Client: The target is an ATP-binding protein from an unclassified Streptomyces.

Target sequence: MASTSRGGRTYLSTPTSTGPPGYIETLERSDESVDRAEAFARHAVRVWSLDPVADRVALVMRELASNAVAFGTRGSICAAVRRVERRAVRVEVTDHARALPFLAPAASSGLRRVDEVAADWGTERLSWGGKAVWAIVRE

Starting minibinder: MTKEEALKLVDALAIQAATLKKEGMEITDKKLEKLFDLIRFNPEYNKSFKELEKEDPEFYKSLFDKLKERYKEVVKEQ

Co-folded model of the target and the binder:
Amino acid sequence: MASTSRGGRTYLSTPTSTGPPGYIETLERSDESVDRAEAFARHAVRVWSLDPVADRVALVMRELASNAVAFGTRGSICAAVRRVERRAVRVEVTDHARALPFLAPAASSGLRRVDEVAADWGTERLSWGGKAVWAIVRE
Amino acid sequence: MTKEEALKLVDALAIQAATLKKEGMEITDKKLEKLFDLIRFNPEYNKSFKELEKEDPEFYKSLFDKLKERYKEVVKEQ
């Protein structure tokens, strides 16, 4: 009979990784997941008391997640928010999809919006074969 | 991938970059390189680009210059 203490709440945390601490969530490829990723990113930023960037972080997450959902095939996406500096947040969406996000004509406005609000953005090739699209928002 | 296929991807990317510029995005050389990374780091193409780089490094190195040149042509035509 296990009556071990269950202190503390269930909480998303960065697994042991080489990156800065943050929050990661694996999501199904759906429109509901885009809403969830946006809310998750906003919540994380508020936990860090970085409210001045919360709206921009949420917008960036929505754009990155929307493009992953819209142009991916099957499988999940991984959405992450990490505090990379005292007043800077990195938003990242990791995807196994083979489609070219942001390069379809219908997707160009999302990339423009990310470019407007982010200090930097880019793509990273991952060792296991996927890719990450990321952006950094600074206060 | 073949050199012809790589050039077709570069051409498509130049057109997309010109579209982004027309919509109000500032397109610097650094941003063109980021757009190029969206293709060459994409799982669909990254292995093929690595193979092309090994087979013909000079052609591979020229691809970014070709992107810049083609982008300027497309913008001029707008």

Consultant: Every structure and outcome here is computed, with no experimental confirmation.

Client: What's the binding outcome of M25G+K34A+I39V+P43L?

Consultant: A large predicted reduction, with no reliable pose. In the incumbent, binder Met25 packs against target Arg112 and Asp115, while Lys34 salt-bridges target Asp120. Binder Ile39 and Pro43 touch target Leu103 and Gly130, respectively. Shrinking side chains probably costs contacts, but no single change can be blamed.

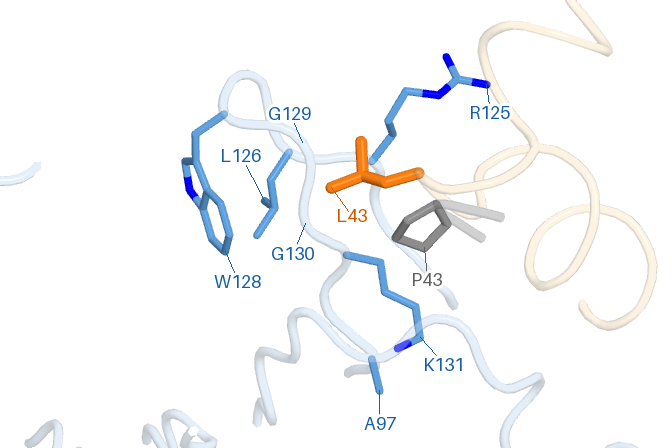
P43L overlaid on the incumbent's pose near target Gly130 and Lys131, with the old side chain gray, the new orange and target residues blue. The close-ups each come from a single predicted structure, whose polar contacts are dashed; the text counts only contacts that most of the models share.

Client: Is E23L likely to gain or lose affinity?

Consultant: Likely neither; predicted affinity holds. Binder Glu23 only grazes the target, whereas leucine rests against target Ser108 and Arg112. Binder Glu44 loses its salt bridge to target Arg98, possibly offsetting that packing. The incumbent stays.

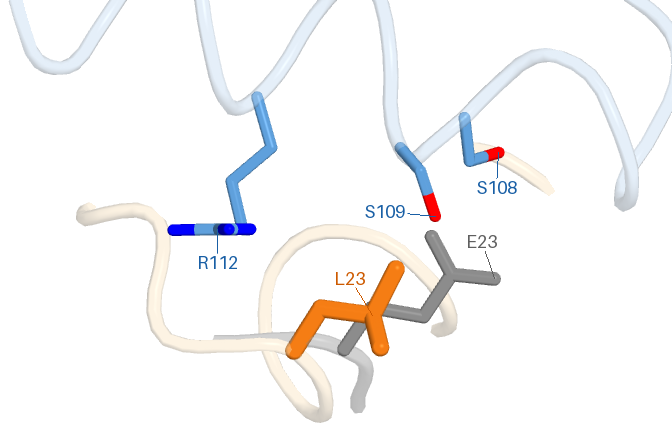
E23L beside target Ser108, Ser109 and Arg112.

Client: Would M25N+N42Q bind more weakly than the incumbent, or more strongly?

Consultant: Far more weakly, by prediction, and its placement is uncertain. Asparagine is shorter and more polar than binder Met25, while glutamine's extra length may disrupt binder Asn42's hydrogen bond to the target's Ala99 backbone. Either could matter.

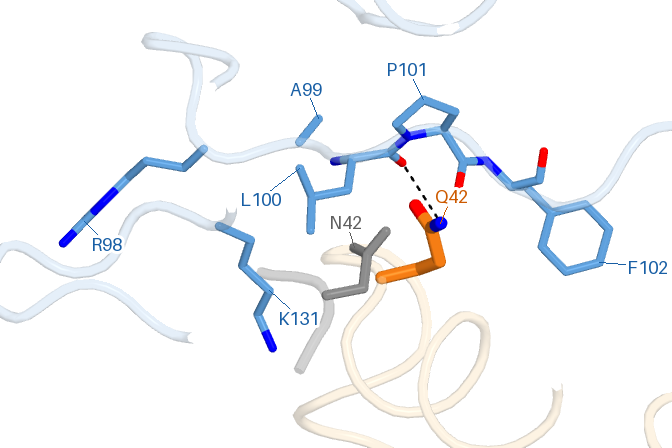
N42Q near target Arg98, Ala99 and Leu100.

Client: How would binding shift with K34A+D37T?

Consultant: It is predicted to weaken sharply, leaving no dependable pose. Besides pairing with target Asp120, binder Lys34 lies against target Trp121 and hydrogen-bonds to its backbone. Alanine lacks that charge and reach. Binder Asp37 only brushes target Thr123, though its change may also contribute.

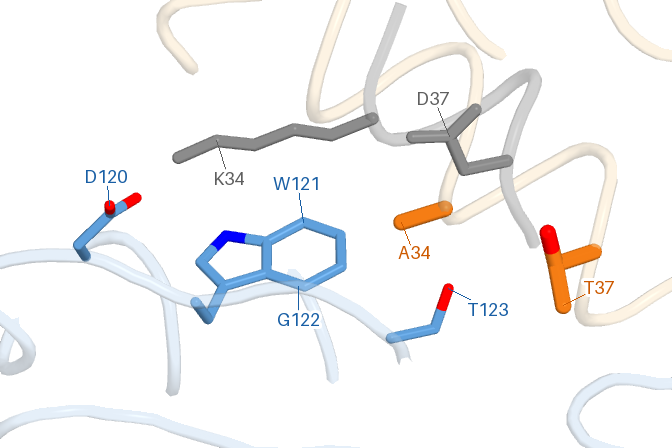
K34A+D37T beside target Asp120, Trp121 and Thr123.

Client: Is binding enhanced by K34N?

Consultant: No, predicted binding is diminished, and the mutant cannot be placed reliably. This isolates binder Lys34: a short, neutral side chain apparently cannot replace a long, positive one reaching target Asp120.

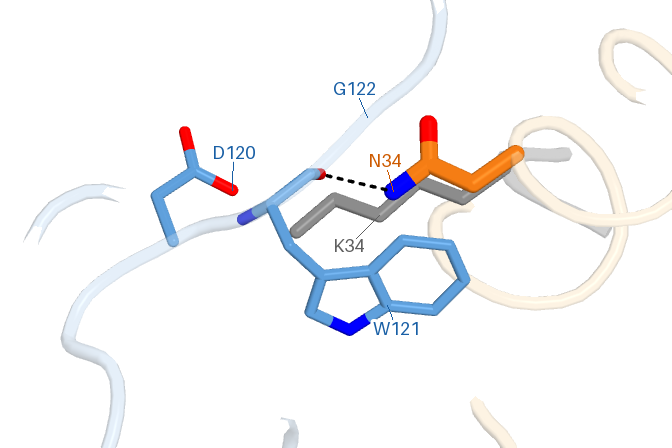
K34N near target Asp120 and Trp121.

Client: What's the outcome of D37L?

Consultant: A predicted reduction, without a trustworthy pose. Binder Asp37's faint contact with target Thr123 doesn't explain the loss.

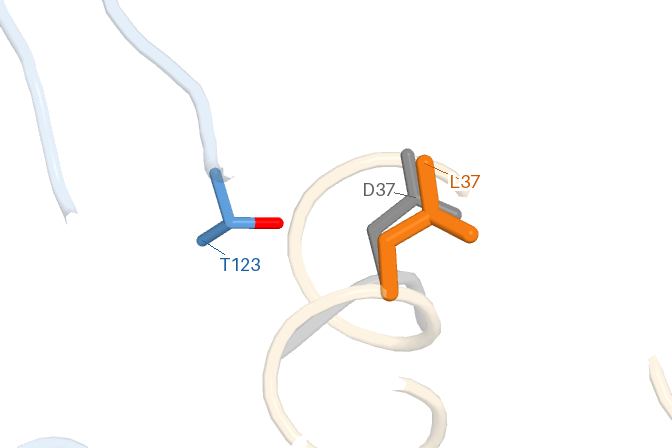
D37L beside target Thr123.

Client: Is Q16V+E23W+D37Y+L38K likely to gain or lose affinity?

Consultant: It is expected to lose heavily, and no clear pose emerges. Binder Gln16 and Leu38 originally meet target Leu103 and Phe102, respectively. Lysine's charge probably suits that hydrophobic patch poorly, but the mutant also replaces binder Asp37, already a sensitive position. The starting design remains the incumbent.

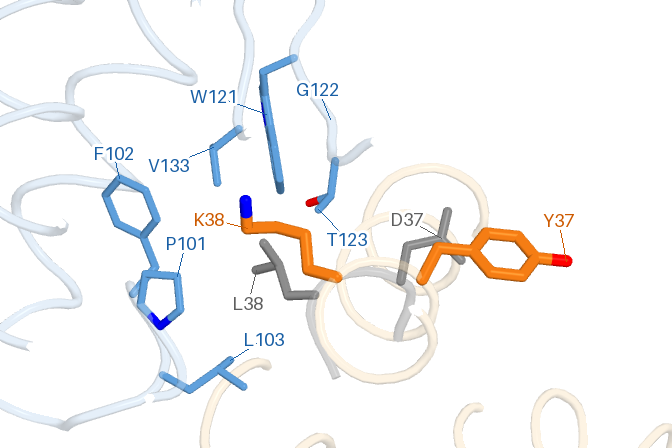
L38K+D37Y overlaid on the incumbent's pose near target Phe102, Trp121 and Thr123.

Client: Would I39G bind more weakly or more strongly?

Consultant: Probably neither; the predictions are roughly equal, so the incumbent stays. Binder Ile39's packing against target Leu103 fades with glycine, suggesting it is dispensable. Binder Leu38 also picks up target Trp121, which may compensate.

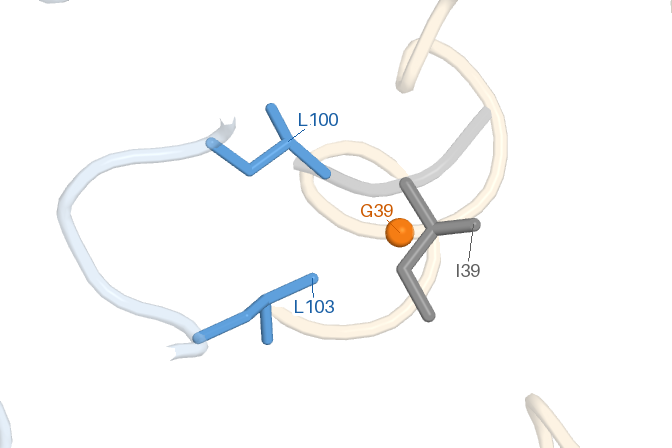
I39G near target Leu100 and Leu103.

Client: How would binding shift with L38F+I39V+N42D+K50E?

Consultant: It is predicted to strengthen, making this the incumbent. In the binder's second helix, Phe38 keeps target Phe102 and adds Trp121, Thr123 and Val133, a largely hydrophobic surface suited to an aromatic ring. Binder Val39 only skims the target. In the following loop, binder Asp42 trades a backbone hydrogen bond for a salt bridge to target Lys131. Binder Glu50 turns like-charge proximity to target Arg125 into a salt bridge. Packing and charge matching plausibly both help, but neither is isolated.

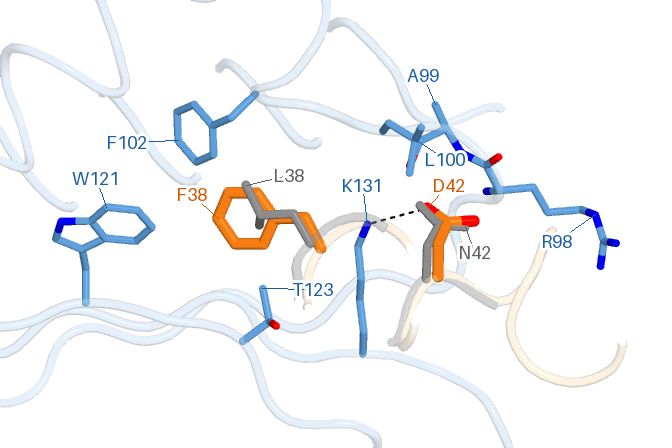
L38F+N42D among target Ala99, Phe102, Trp121 and Lys131.

Client: Is binding enhanced by M25V+V39N+E44W+N46Y?

Consultant: No, it is greatly diminished in the prediction, with no settled pose. The binder's loop residue Met25 now spans target Arg112, Asp115 and Trp121, which valine may be too short to do. Bulky aromatics replacing binder Glu44 and Asn46 might also crowd target Arg98 and Arg125.

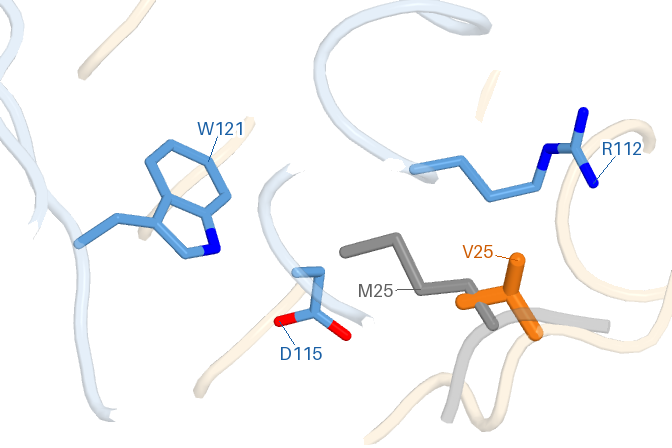
M25V beside target Arg112, Asp115 and Trp121.

Client: What's the outcome of E23M+V39I?

Consultant: No meaningful predicted shift. Binder Met23 settles against target Ser108 and Ser109, Ile39 regains target Leu103, and binder Glu44 pairs with target Arg98 again. These extra contacts apparently add little, and the incumbent stays.

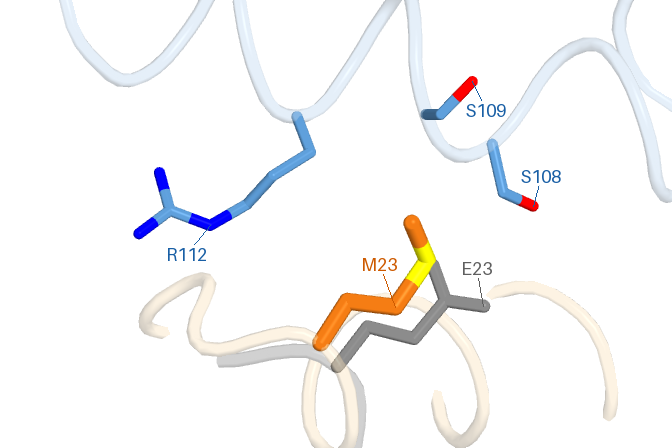
E23M near target Ser108, Ser109 and Arg112.

Client: Is M25L+F38L+F41I+D42N likely to gain or lose affinity?

Consultant: A large loss is predicted, with the placement unresolved. The binder gives up Phe38's broad packing, Asp42's charge beside target Lys131, and Phe41's ring against target Thr123 and Arg125. Since the starting binder docks with Leu38 and Asn42, M25L or F41I probably contributes.

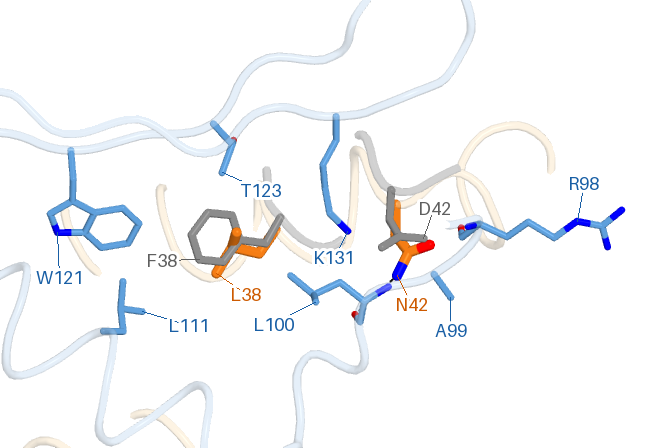
F38L+D42N among target Ala99, Trp121, Thr123 and Lys131.

Client: Would L13I+L20F bind more weakly or more strongly?

Consultant: Probably neither; modelled binding is about equal. In the binder's first helix, Phe20 keeps target Ser108 and adds Leu103 and Leu111, while Ile13 largely withdraws from target Leu103. The effects may cancel or both be small. Neither change is kept.

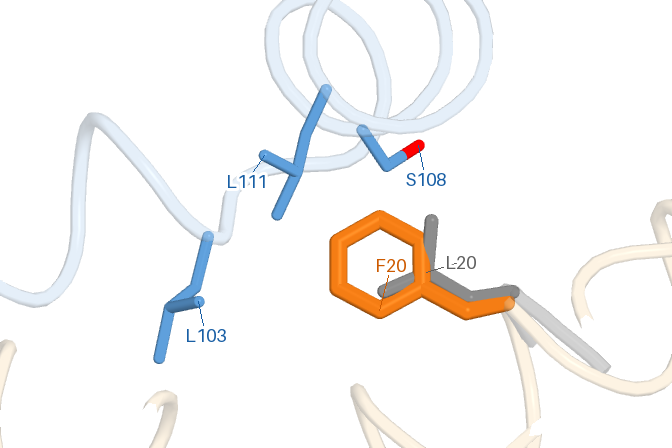
L20F beside target Leu103, Ser108 and Leu111.

Client: How would binding shift with L13A+N46S?

Consultant: It is expected to strengthen, and this becomes the incumbent. Binder Ala13 lets go of target Leu103, Ser46 still meets target Arg125, and binder Phe41 gains target Glu124. Smaller side chains may let the binder seat better, though the contacts explain this only partly.

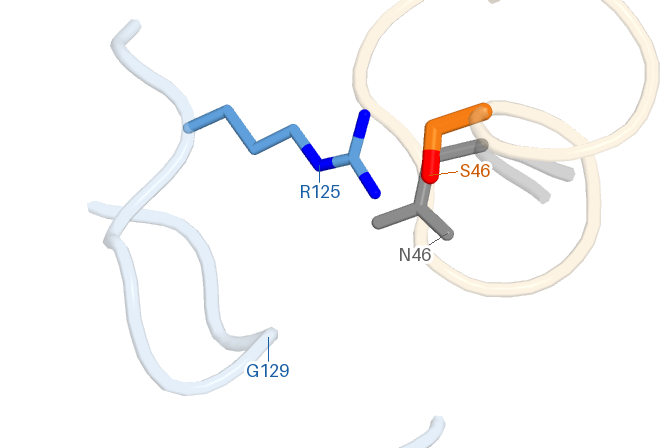
N46S near target Arg125 and Gly129.

Client: Is binding enhanced by T19L+F38W?

Consultant: No, predicted binding is diminished. Binder Leu19 meets target Pro105, and Trp38 adds target Pro101 and Leu111, but Phe38's backbone hydrogen bond to target Lys131 disappears. The larger ring may shift the helix unfavorably, although T19L could also be responsible.

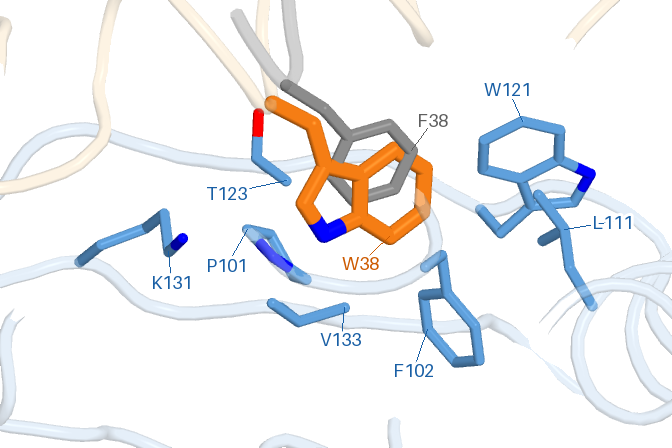
F38W among target Pro101, Phe102, Leu111, Trp121 and Lys131.

Client: What's the outcome of Q16A?

Consultant: A predicted improvement, and it is kept. Binder Gln16 lies against target Phe102, whereas alanine meets target Leu103. Binder Pro43 and Glu44 also gain packing with target Ala97 and Arg98, respectively. A small nonpolar side chain probably fits this hydrophobic stretch better than a long polar one.

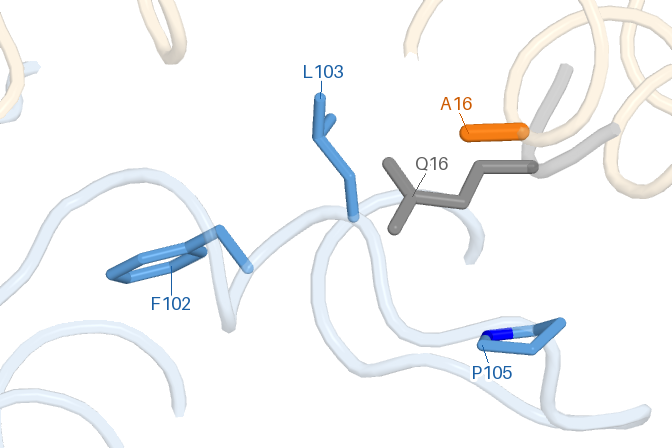
Q16A beside target Phe102, Leu103 and Pro105.

Client: Which design is best overall?

Consultant: The one carrying L13A+Q16A+L38F+I39V+N42D+N46S+K50E. It has a confidently modelled interface and is predicted to bind far better than the start.

Final sequence: MTKEEALKLVDAAAIAAATLKKEGMEITDKKLEKLFDFVRFDPEYSKSFEELEKEDPEFYKSLFDKLKERYKEVVKEQ

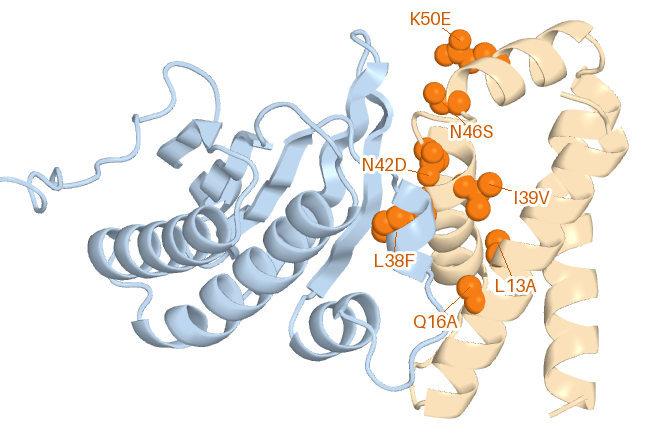
The final complex, with the target pale blue, the binder pale orange and side chains differing from the start as orange spheres.

Client: What does this target want from a binder?

Consultant: The predictions favor aromatic packing flanked by matching charges. Binder Phe38 sits against target Phe102, Trp121 and Val133, with binder Phe41 along target Thr123 to Arg125. Binder Lys31 and Lys34 pair with target Asp115 and Asp120, while binder Asp42, Glu44 and Glu50 answer target Arg98 and Arg125. Of these, only Lys34 is tested alone.

They also favor alanine at binder position 16, small residues at 13 and 46 taken together, and keeping the flexible Met25, although its replacements all come with other changes. Extra packing at binder positions 20, 23 and 39 shows no clear benefit. The predictions argue against shortening and neutralizing binder Lys34 or swapping Asp37 for leucine and, less certainly, against lysine or tryptophan at position 38.